The target is a sulfurtransferase TusA family protein from an unclassified Psychrobacter.

Target sequence: MSLSAHTAPTDAQPWLAKLPTEITETLTAPIETFIDGRNLACPMPLLKTKVGLRTVNMGNMLYLLATDPNSQTDIQAFCRQSNLPLYQYTTPNDTTEGFVYHFFILKSQ

Starting antibody Fv, numbered sequentially along each chain: VH: EVQLVESGGGLVQPGGSLRLSCAASGFTISDVAMHWVRQAPGKGLEWVAYIKPSDGTTYYADSVKGRFTISADTSKNTAYLQMNSLRAEDTAVYYCAREGDPWIVNVRALFYWGQGTLVTVSS VL: DIQMTQSPSSLSASVGDRVTITCRASQSIIHYLAWYQQKPGKAPKLLIYSIYARRSGVPSRFSGSRSGTDFTLTISSLQPEDFATYYCQQSYSYPSTFGQGTKVEIK

In silico complex, binder last:
């Protein structure tokens, strides 16, 4: 288990467990904030991310879940424009059709 | 498993040419950016060149601009460094290197390195 | 071109010591700062990218920090396997540039 998974919020742990070990091993910084943005339409997952990043300490991460496919474009554009490293992975949605999009954002500035 | 294997190094006279190859496995080079970095004997690291095969973007260090050309052959999954008008100060171990992992974006660090190939430019 | 000035050029320390290595950029590089470790006869290995993020498999005794354009690599408790040369690299603008390196020797 990676250090990030070990130090993540309790609510995030079941979702981290769905990711391949290869992915979770790359998440070496602490996850301070977890945002469950599933079933929220664009742009709500992005807006919650912007607010949530304000309280993340430099060098630590925010973890976001989304189910709206348009959140991929929103989150990717935000991180590119803000010069923030972004980790991405997609898993099947166990309870409905579609996917769960996992985003980890490193507060590097 | 990601692997990068350099080849094509050797002894060459000043003014001569060499072509270095970087054979990639475990990933598709058109998905990433590739770099060359060199290290003269007993010296530090010097970045040399960059290519993003997907769009053909290239960059070069000032010390090699006009003499070296980086390229990629996506059908062979191989990057190249064509070195012309070689000088004694080009003597170095040449490393190829790859950026990032597929799930990580907005980083430019060199996650994977080959073993290096020695180029010696001497009369 | 952006210059990366690394200090010290070399240091000696004992196992268990806290070691810091500093790299100063001649201008802002945002978060595009990486640290590499190189042992004799081997290719460099990425330790830390984006100022703070450890590469998978890198021990937690390695950490990165920033103050303005000054960047620091810290080894909290030096181990015998940490004998190596360390380099910083900026990749904000091309040409990308490395610091000149810091050789860490174990007493």
């Amino acid at each position: 288990m990676s250090l990030s998974a070990h130090t993540a919020p309790t609510d995030a742990q079941p979702w981290l467990a769905k990711l391949p070990t290869e992915i979770t091993e790359t998440l070496t910084a602490p996850i301070e904030t977890f945002i469950d943005g599933r079933n929220l339409a664009c742009p709500m997952p992005l807006l919650k991310t912007k607010v949530g990043l304000r309280t993340v300490n430099m060098g630590n991460m925010l973890y976001l879940l989304a189910t709206d496919p348009n959140s991929q474009t929103d989150i990717q554009a935000f991180c590119r424009q803000s010069n923030l490293p972004l980790y991405q992975y997609t898993t099947p949605n166990d309870t409905t059709e579609g996917f769960v999009y996992h985003f980890f954002i490193l507060k590097s500035q | 498993e990601v692997q990068l294997v350099e080849s094509g190094g050797g002894l060459v006279q000043p003014g001569g040419s060499l072509r270095l190859s970087c054979a990639a496995s475990g990933f598709t080079i058109s998905d990433v950016a590739m770099h060359w970095v060199r290290q003269a004997p007993g010296k530090g690291l010097e970045w040399v060149a960059y290519i993003k095969p997907s769009d053909g973007t290239t960059y070069y260090a000032d010390s090699v601009k006009g003499r070296f050309t980086i390229s990629a052959d996506t059908s062979k999954n191989t990057a190249y460094l064509q070195m012309n008008s070689l000088r004694a100060e080009d003597t170095a171990v040449y490393y190829c290197a790859r950026e990032g992992d597929p799930w990580i974006v907005n980083v430019r660090a060199l996650f994977y390195w080959g073993q290096g190939t020695l180029v010696t430019v001497s009369s | 071109d952006i210059q990366m000035t690394q200090s010290p050029s070399s240091l000696s320390a004992s196992v268990g010591d806290r070691v810091t290595i500093t790299c100063r950029a001649s201008q802002s590089i945002i978060h595009y700062l990486a640290w590499y470790q190189q042992k004799p006869g081997k290719a460099p290995k990425l330790l830390i990218y984006s100022i703070y993020a450890r590469r998978s498999g890198v021990p937690s005794r390695f950490s990165g920090s920033r103050s303005g354009t000054d960047f620091t690599l810290t080894i909290s408790s030096l181990q015998p396997e940490d004998f190596a040369t360390y380099y910083c690299q900026q990749s904000y603008s091309y040409p990308s540039t490395f610091g000149q390196g810091t050789k860490v020797e174990i007493k």

All structures and binding outcomes here are computed predictions, and none has been measured.

## Light-chain 30

Suppose someone swaps in light-chain I30K: is that an upgrade for binding? Yes, it is a predicted upgrade, and the variant becomes the template, the best design so far. Ile30 in CDR-L1 rests against target Asn83, whereas Lys30 only grazes Asn83 and Gln109. Lysine may suit these polar surroundings better, though such faint contacts do not explain the gain.

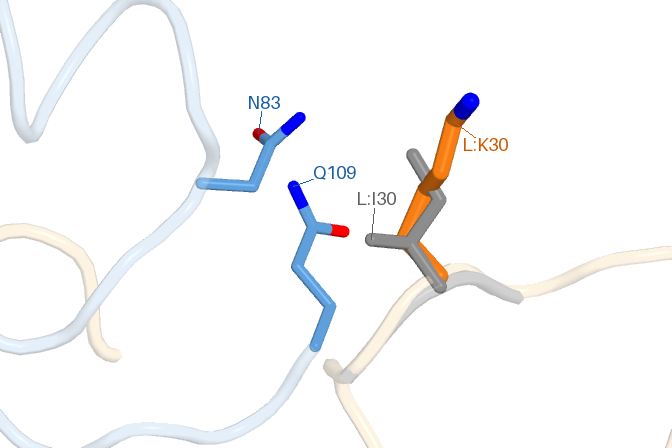
Light-chain I30K beside target Asn83 and Gln109, with the old side chain gray, the new one orange and target residues blue. Only one of the repeated predictions is pictured each time, with dashes for its possible hydrogen bonds; the description keeps to bonds found in a majority of the models.

## Heavy-chain 100 and 105

Where does heavy-chain G100S+V105Q land relative to the template? Above it in predicted binding, so both substitutions carry forward. In CDR-H3, Gln105 keeps valine's packing and backbone hydrogen bond with target Leu86 and adds a hydrogen bond to target Gln88. The longer, polar side chain plausibly helps, but Ser100 may also contribute, although neither it nor glycine steadily touches the target.

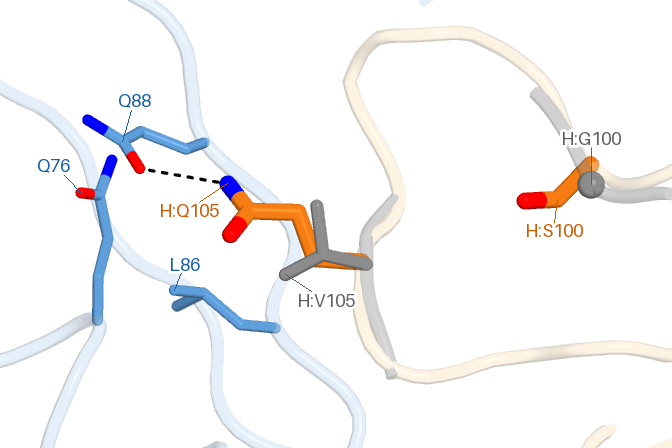
Heavy-chain G100S+V105Q with target Gln76, Leu86 and Gln88.

## Light-chain 51

Would you expect light-chain I51F to help this binder engage the target? No, it should hinder engagement severely. Ile51 in CDR-L2 just brushes target Ser108, while Phe51 presses against it. The closer contact does not explain the loss, though the ring may be too bulky for the loop.

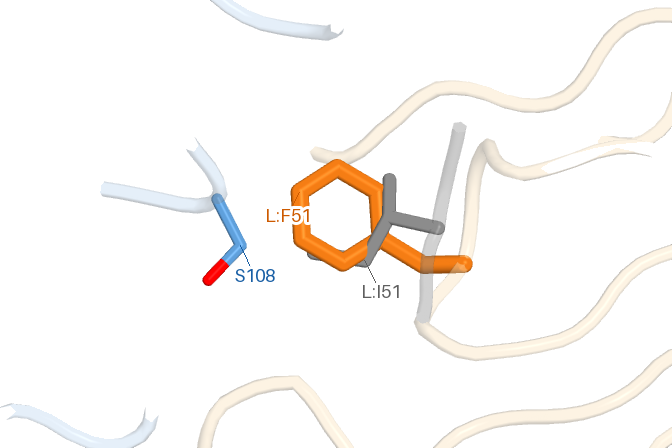
Light-chain I51F beside target Ser108.

## Heavy-chain 103 and 104

Does heavy-chain W103K+I104W retain, exceed or fall short of the template's binding? It is predicted to fall far short. Trp103 lies against the target helix at Glu22, Ile23 and Thr26 and hydrogen-bonds to Thr26. Lys103 abandons these for target Tyr87 and Tyr89, keeping the backbone bond to Gln88.

Ile104 rests on target Tyr87, while Trp104 spreads over Leu27, Pro85 and Leu86 too, and light-chain Tyr49 loses its hydrogen bond to Tyr87. Moving the large ring along the loop apparently cannot replace the helix contacts, though either substitution could be responsible.

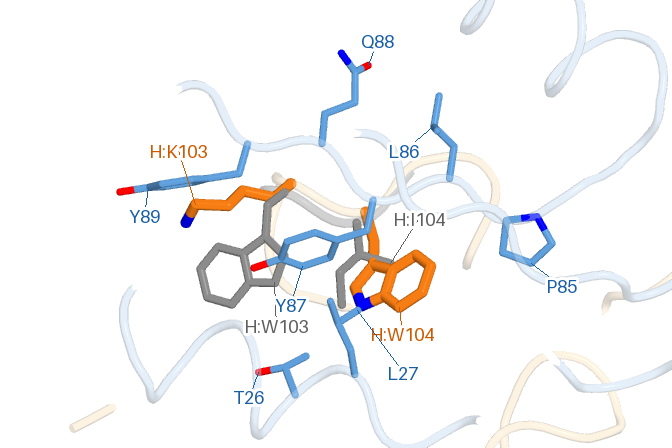
Heavy-chain W103K+I104W with target Thr26, Leu27 and Pro85 through Tyr89.

## Heavy-chain 101 and 104

What outcome is expected from heavy-chain D101E+I104P? Binding is likely impaired relative to the template. Glu101 loses aspartate's faint contact with target Thr26, while Pro104 still meets Tyr87. Neighboring Trp103 shifts toward target Leu27, Tyr87 and Gln88, giving up Glu22 and its backbone bond to Gln88. Proline's rigid backbone may reshape the loop, but Glu101 could share the blame.

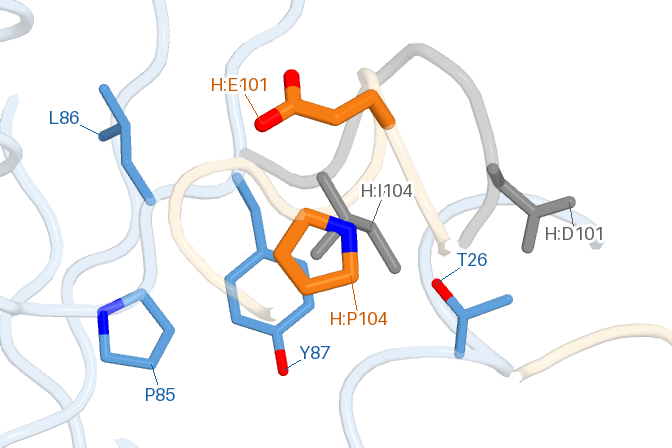
Heavy-chain D101E+I104P with target Thr26, Pro85, Leu86 and Tyr87.

## Light-chain 53

Would ordering light-chain A53V give me a better binder? No, the prediction is a roughly equivalent one, and the template keeps alanine. Ala53 skims target Thr28, Tyr87 and Leu106, while Val53 settles against Leu106. This small hydrophobic contact seems to fit without adding much.

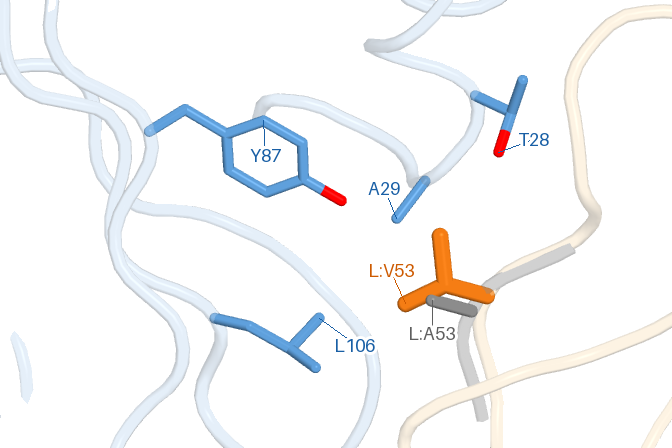
Light-chain A53V with target Thr28, Ala29, Tyr87 and Leu106.

## Heavy-chain 105 and light-chain 54

Suppose heavy-chain Q105M goes in with light-chain R54N: is that an upgrade? No, it is a large predicted downgrade. Met105 lies against target Gln76, Leu86 and Gln88 and keeps the backbone bond to Leu86, but loses glutamine's hydrogen bond to Gln88. Asn54 keeps its own backbone bond to target Thr28 but loses the bond arginine makes to that residue's backbone.

Added packing, including heavy-chain Ile104 against target Thr26 and light-chain Tyr49 against Tyr87, apparently cannot offset the lost polar contacts.

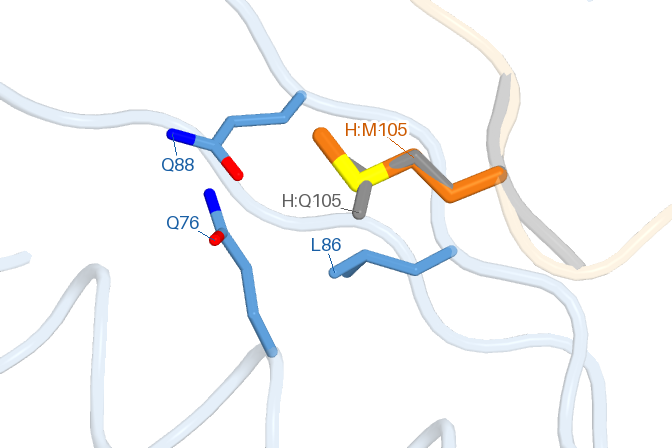
Heavy-chain Q105M with target Gln76, Leu86 and Gln88.

## Heavy-chain 101

Where does heavy-chain D101S land relative to the template? Below it in predicted binding. Asp101 only grazes target Thr26, and Ser101 has no lasting target contact, so the interface explains little. The glutamate variant also declines, which would fit aspartate helping to shape CDR-H3.

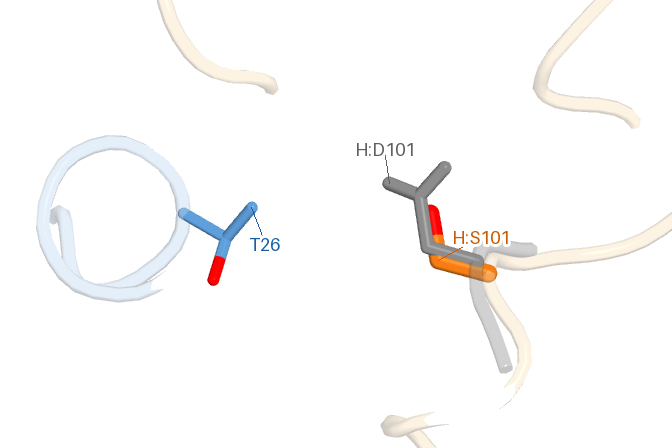
Heavy-chain D101S near target Thr26.

## Heavy-chain 104 and 107

Would you expect heavy-chain I104N+V107Y to help engagement? No, it should hinder it greatly. In the template, Ile104 and Val107 make compact hydrophobic contacts with target Tyr87 and Pro85, respectively. The variant cannot be placed reliably on the target, so its contacts are unknown. A polar asparagine, a bulky tyrosine or both may disrupt that fit.

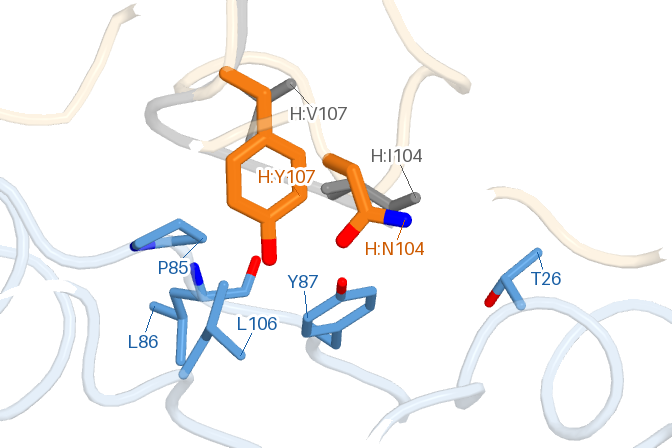
Heavy-chain I104N+V107Y laid onto the template's pose, with target Thr26, Pro85, Leu86, Tyr87 and Leu106.

## Heavy-chain 103

Does heavy-chain W103L retain, exceed or fall short of the template's binding? It falls short in the prediction. Leu103 still covers target Glu22, Ile23 and Thr26, but the hydrogen bond to Thr26 and the backbone bond to Gln88 disappear.

Elsewhere, heavy-chain Asn106 gains contact with target Arg80, light-chain His31 and Tyr32 hydrogen-bond to Gln109 and Asn83, respectively, and light-chain Lys30 slips off Asn83. This lone substitution suggests that hydrophobicity is not enough at 103, where tryptophan also offers a hydrogen-bond donor.

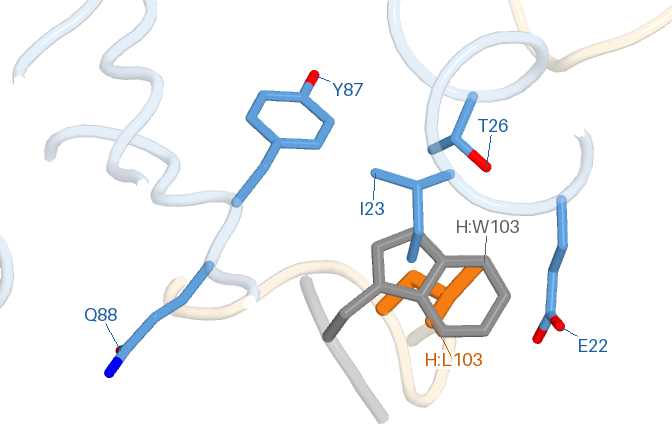
Heavy-chain W103L with target Glu22, Ile23, Thr26, Tyr87 and Gln88.

## Heavy-chain 103 and light-chain 54

What is the expected outcome of heavy-chain W103N with light-chain R54H? Binding is likely weaker than the template's. Asn103 keeps the hydrogen bonds to target Thr26 and Gln88, but its packing shrinks to Ile23. His54 keeps its own backbone bond to target Thr28 and loses arginine's bond to the Thr28 backbone. Together with the leucine variant, this suggests that 103 needs both breadth and hydrogen bonding, although His54 may add to the loss.

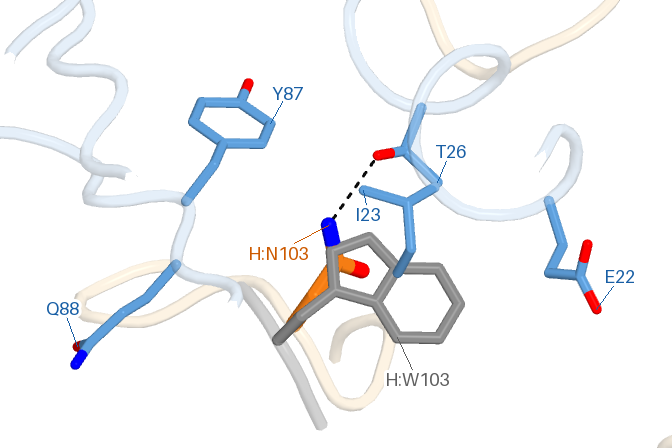
Heavy-chain W103N with target Glu22, Ile23, Thr26, Tyr87 and Gln88.

## Light-chain 53, 55 and 56

Would ordering light-chain A53V+R55H+S56K give me a better binder? Yes, a better one is predicted, and it becomes the template. Val53 again settles against target Leu106, and His55, like arginine, just brushes Thr28. Lys56 trades serine's hydrogen bond to the backbone of target Glu25 for packing against that residue, where a positive charge may be welcome. Since A53V alone changes little, the gain probably comes from the other substitutions or from the combination.

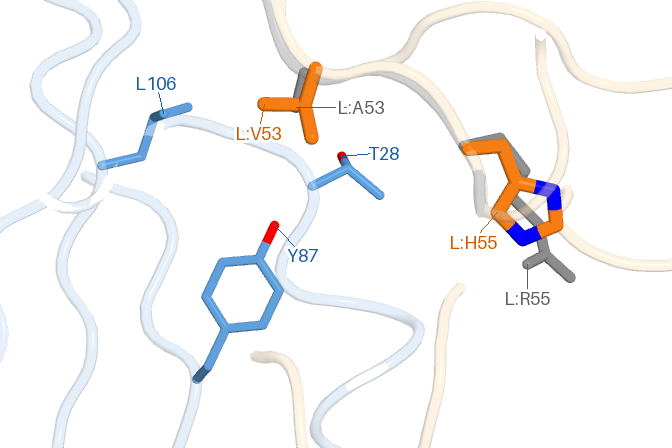
Light-chain A53V+R55H with target Thr28, Tyr87 and Leu106.

## Heavy-chain 104 and light-chain 49

Suppose someone swaps in heavy-chain I104F and light-chain Y49W: is that an upgrade? No, it is a steep predicted downgrade. Phe104 reaches beyond target Tyr87 to Thr26 and Leu27. In the framework, Trp49 loses tyrosine's hydrogen bond to Tyr87 and only skims Thr26.

Heavy-chain Trp103 moves onto target Tyr87, losing Glu22 and Thr26, while light-chain His31 gains contact with Leu84. The larger rings may crowd Trp103 out of place.

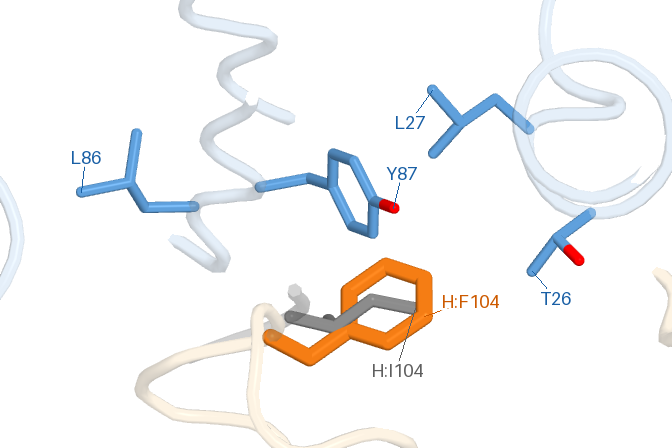
Heavy-chain I104F with target Thr26, Leu27, Leu86 and Tyr87.

## Heavy-chain 106 and light-chain 51 and 52

Where does heavy-chain N106Y with light-chain I51L+Y52H land? Below the template in predicted binding. Asn106 hydrogen-bonds to the backbone of target Leu84, whereas Tyr106 bonds to the Gln76 backbone and lies against Cys79, Arg80 and Leu86. Heavy-chain Gln105 loses its packing with Leu86.

Leu51, like isoleucine, grazes target Ser108, and His52 keeps Gly59 but loses tyrosine's contact with Met58. Light-chain Tyr32 gains a hydrogen bond to target Asn83. The new contacts apparently do not repay those lost, though no single substitution can be blamed.

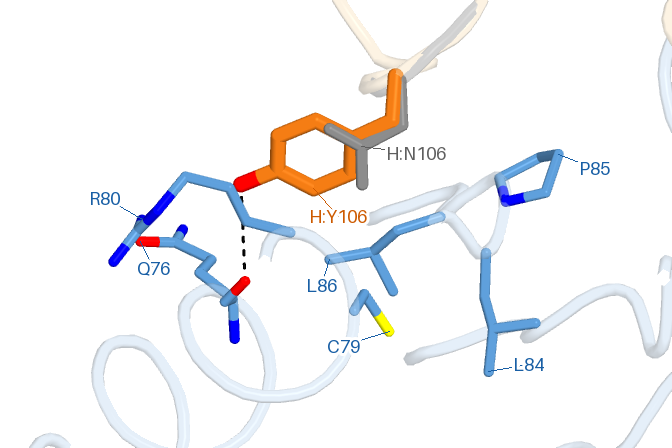
Heavy-chain N106Y with target Gln76, Cys79, Arg80, Leu84, Pro85 and Leu86.

## Heavy-chain 32 and 99 and light-chain 56

Would you expect heavy-chain V32Y+E99G with light-chain K56S to help engagement? No, it should hinder it. Ser56 restores the hydrogen bond to the backbone of target Glu25 but gives up lysine's packing there. Neither heavy-chain position steadily touches the target before or after. The result fits a preference for Lys56, though the heavy-chain substitutions could be altering loop shape.

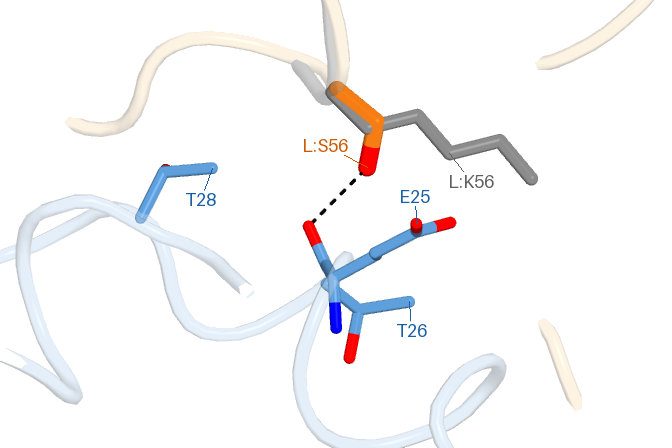
Light-chain K56S with target Glu25, Thr26 and Thr28.

## Heavy-chain 104 and light-chain 49 and 50

Does heavy-chain I104W with light-chain Y49R+S50T retain, exceed or fall short of the template's binding? It is predicted to fall far short. Trp104 keeps target Tyr87, adds Leu27 and Leu86, and hydrogen-bonds to Thr26. Arg49 bonds to the Thr26 backbone in place of tyrosine's bond to Tyr87. Thr50 rests against target Pro85, which serine only brushes.

As in the Phe104 variant, light-chain His31 gains target Leu84, and heavy-chain Trp103 leaves Glu22 and Thr26 for Tyr87. A large ring at 104 may displace Trp103, although both variants also replace Tyr49.

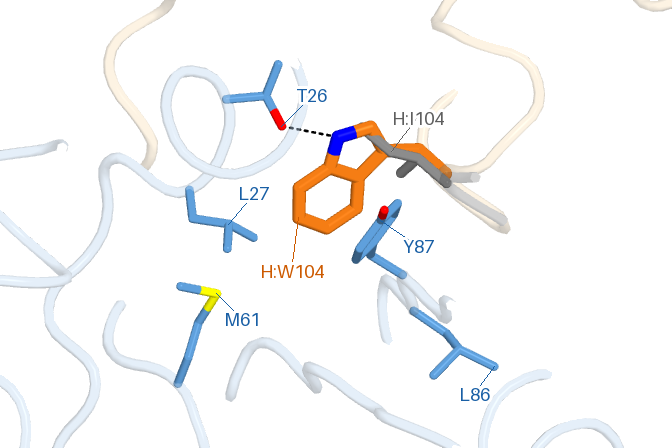
Heavy-chain I104W with target Thr26, Leu27, Met61, Leu86 and Tyr87.

## The final design

The best design carries heavy-chain G100S+V105Q and light-chain I30K+A53V+R55H+S56K. It is predicted to bind far better than the start, with a confidently modelled interface.

Final sequence: VH: EVQLVESGGGLVQPGGSLRLSCAASGFTISDVAMHWVRQAPGKGLEWVAYIKPSDGTTYYADSVKGRFTISADTSKNTAYLQMNSLRAEDTAVYYCARESDPWIQNVRALFYWGQGTLVTVSS VL: DIQMTQSPSSLSASVGDRVTITCRASQSIKHYLAWYQQKPGKAPKLLIYSIYVRHKGVPSRFSGSRSGTDFTLTISSLQPEDFATYYCQQSYSYPSTFGQGTKVEIK

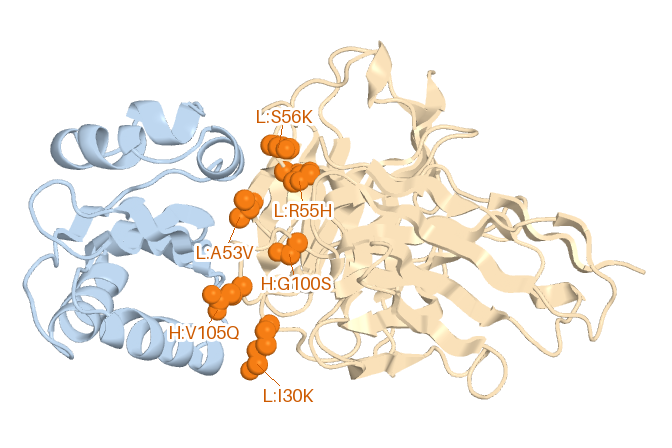
The final complex, with the target pale blue, the binder pale orange and side chains that differ from the start as orange spheres.

## What does this target want from a binder?

The predictions favor a CDR-H3 that runs along target Leu84 through Gln88 while holding the helix at Glu22, Ile23 and Thr26. On the heavy chain, that means a broad, hydrogen-bonding tryptophan at 103, compact hydrophobic residues at 104 and 107, a glutamine at 105 reaching Gln88, and a small polar asparagine at 106. Asp101 is worth keeping despite its slight contact.

On the light chain, they favor Tyr49 hydrogen-bonding to target Tyr87, Lys30 and His31 beside Asn83, Tyr52 against Met58 and Gly59, and Lys56 against Glu25. Variants replacing Arg54 also decline, although the final model retains only its own backbone bond to target Thr28. Many of these preferences come from combined substitutions and remain tentative.

The predictions argue against phenylalanine at light-chain 51, bulky rings at heavy-chain 104, and extra packing gained by pulling heavy-chain Trp103 off the target helix.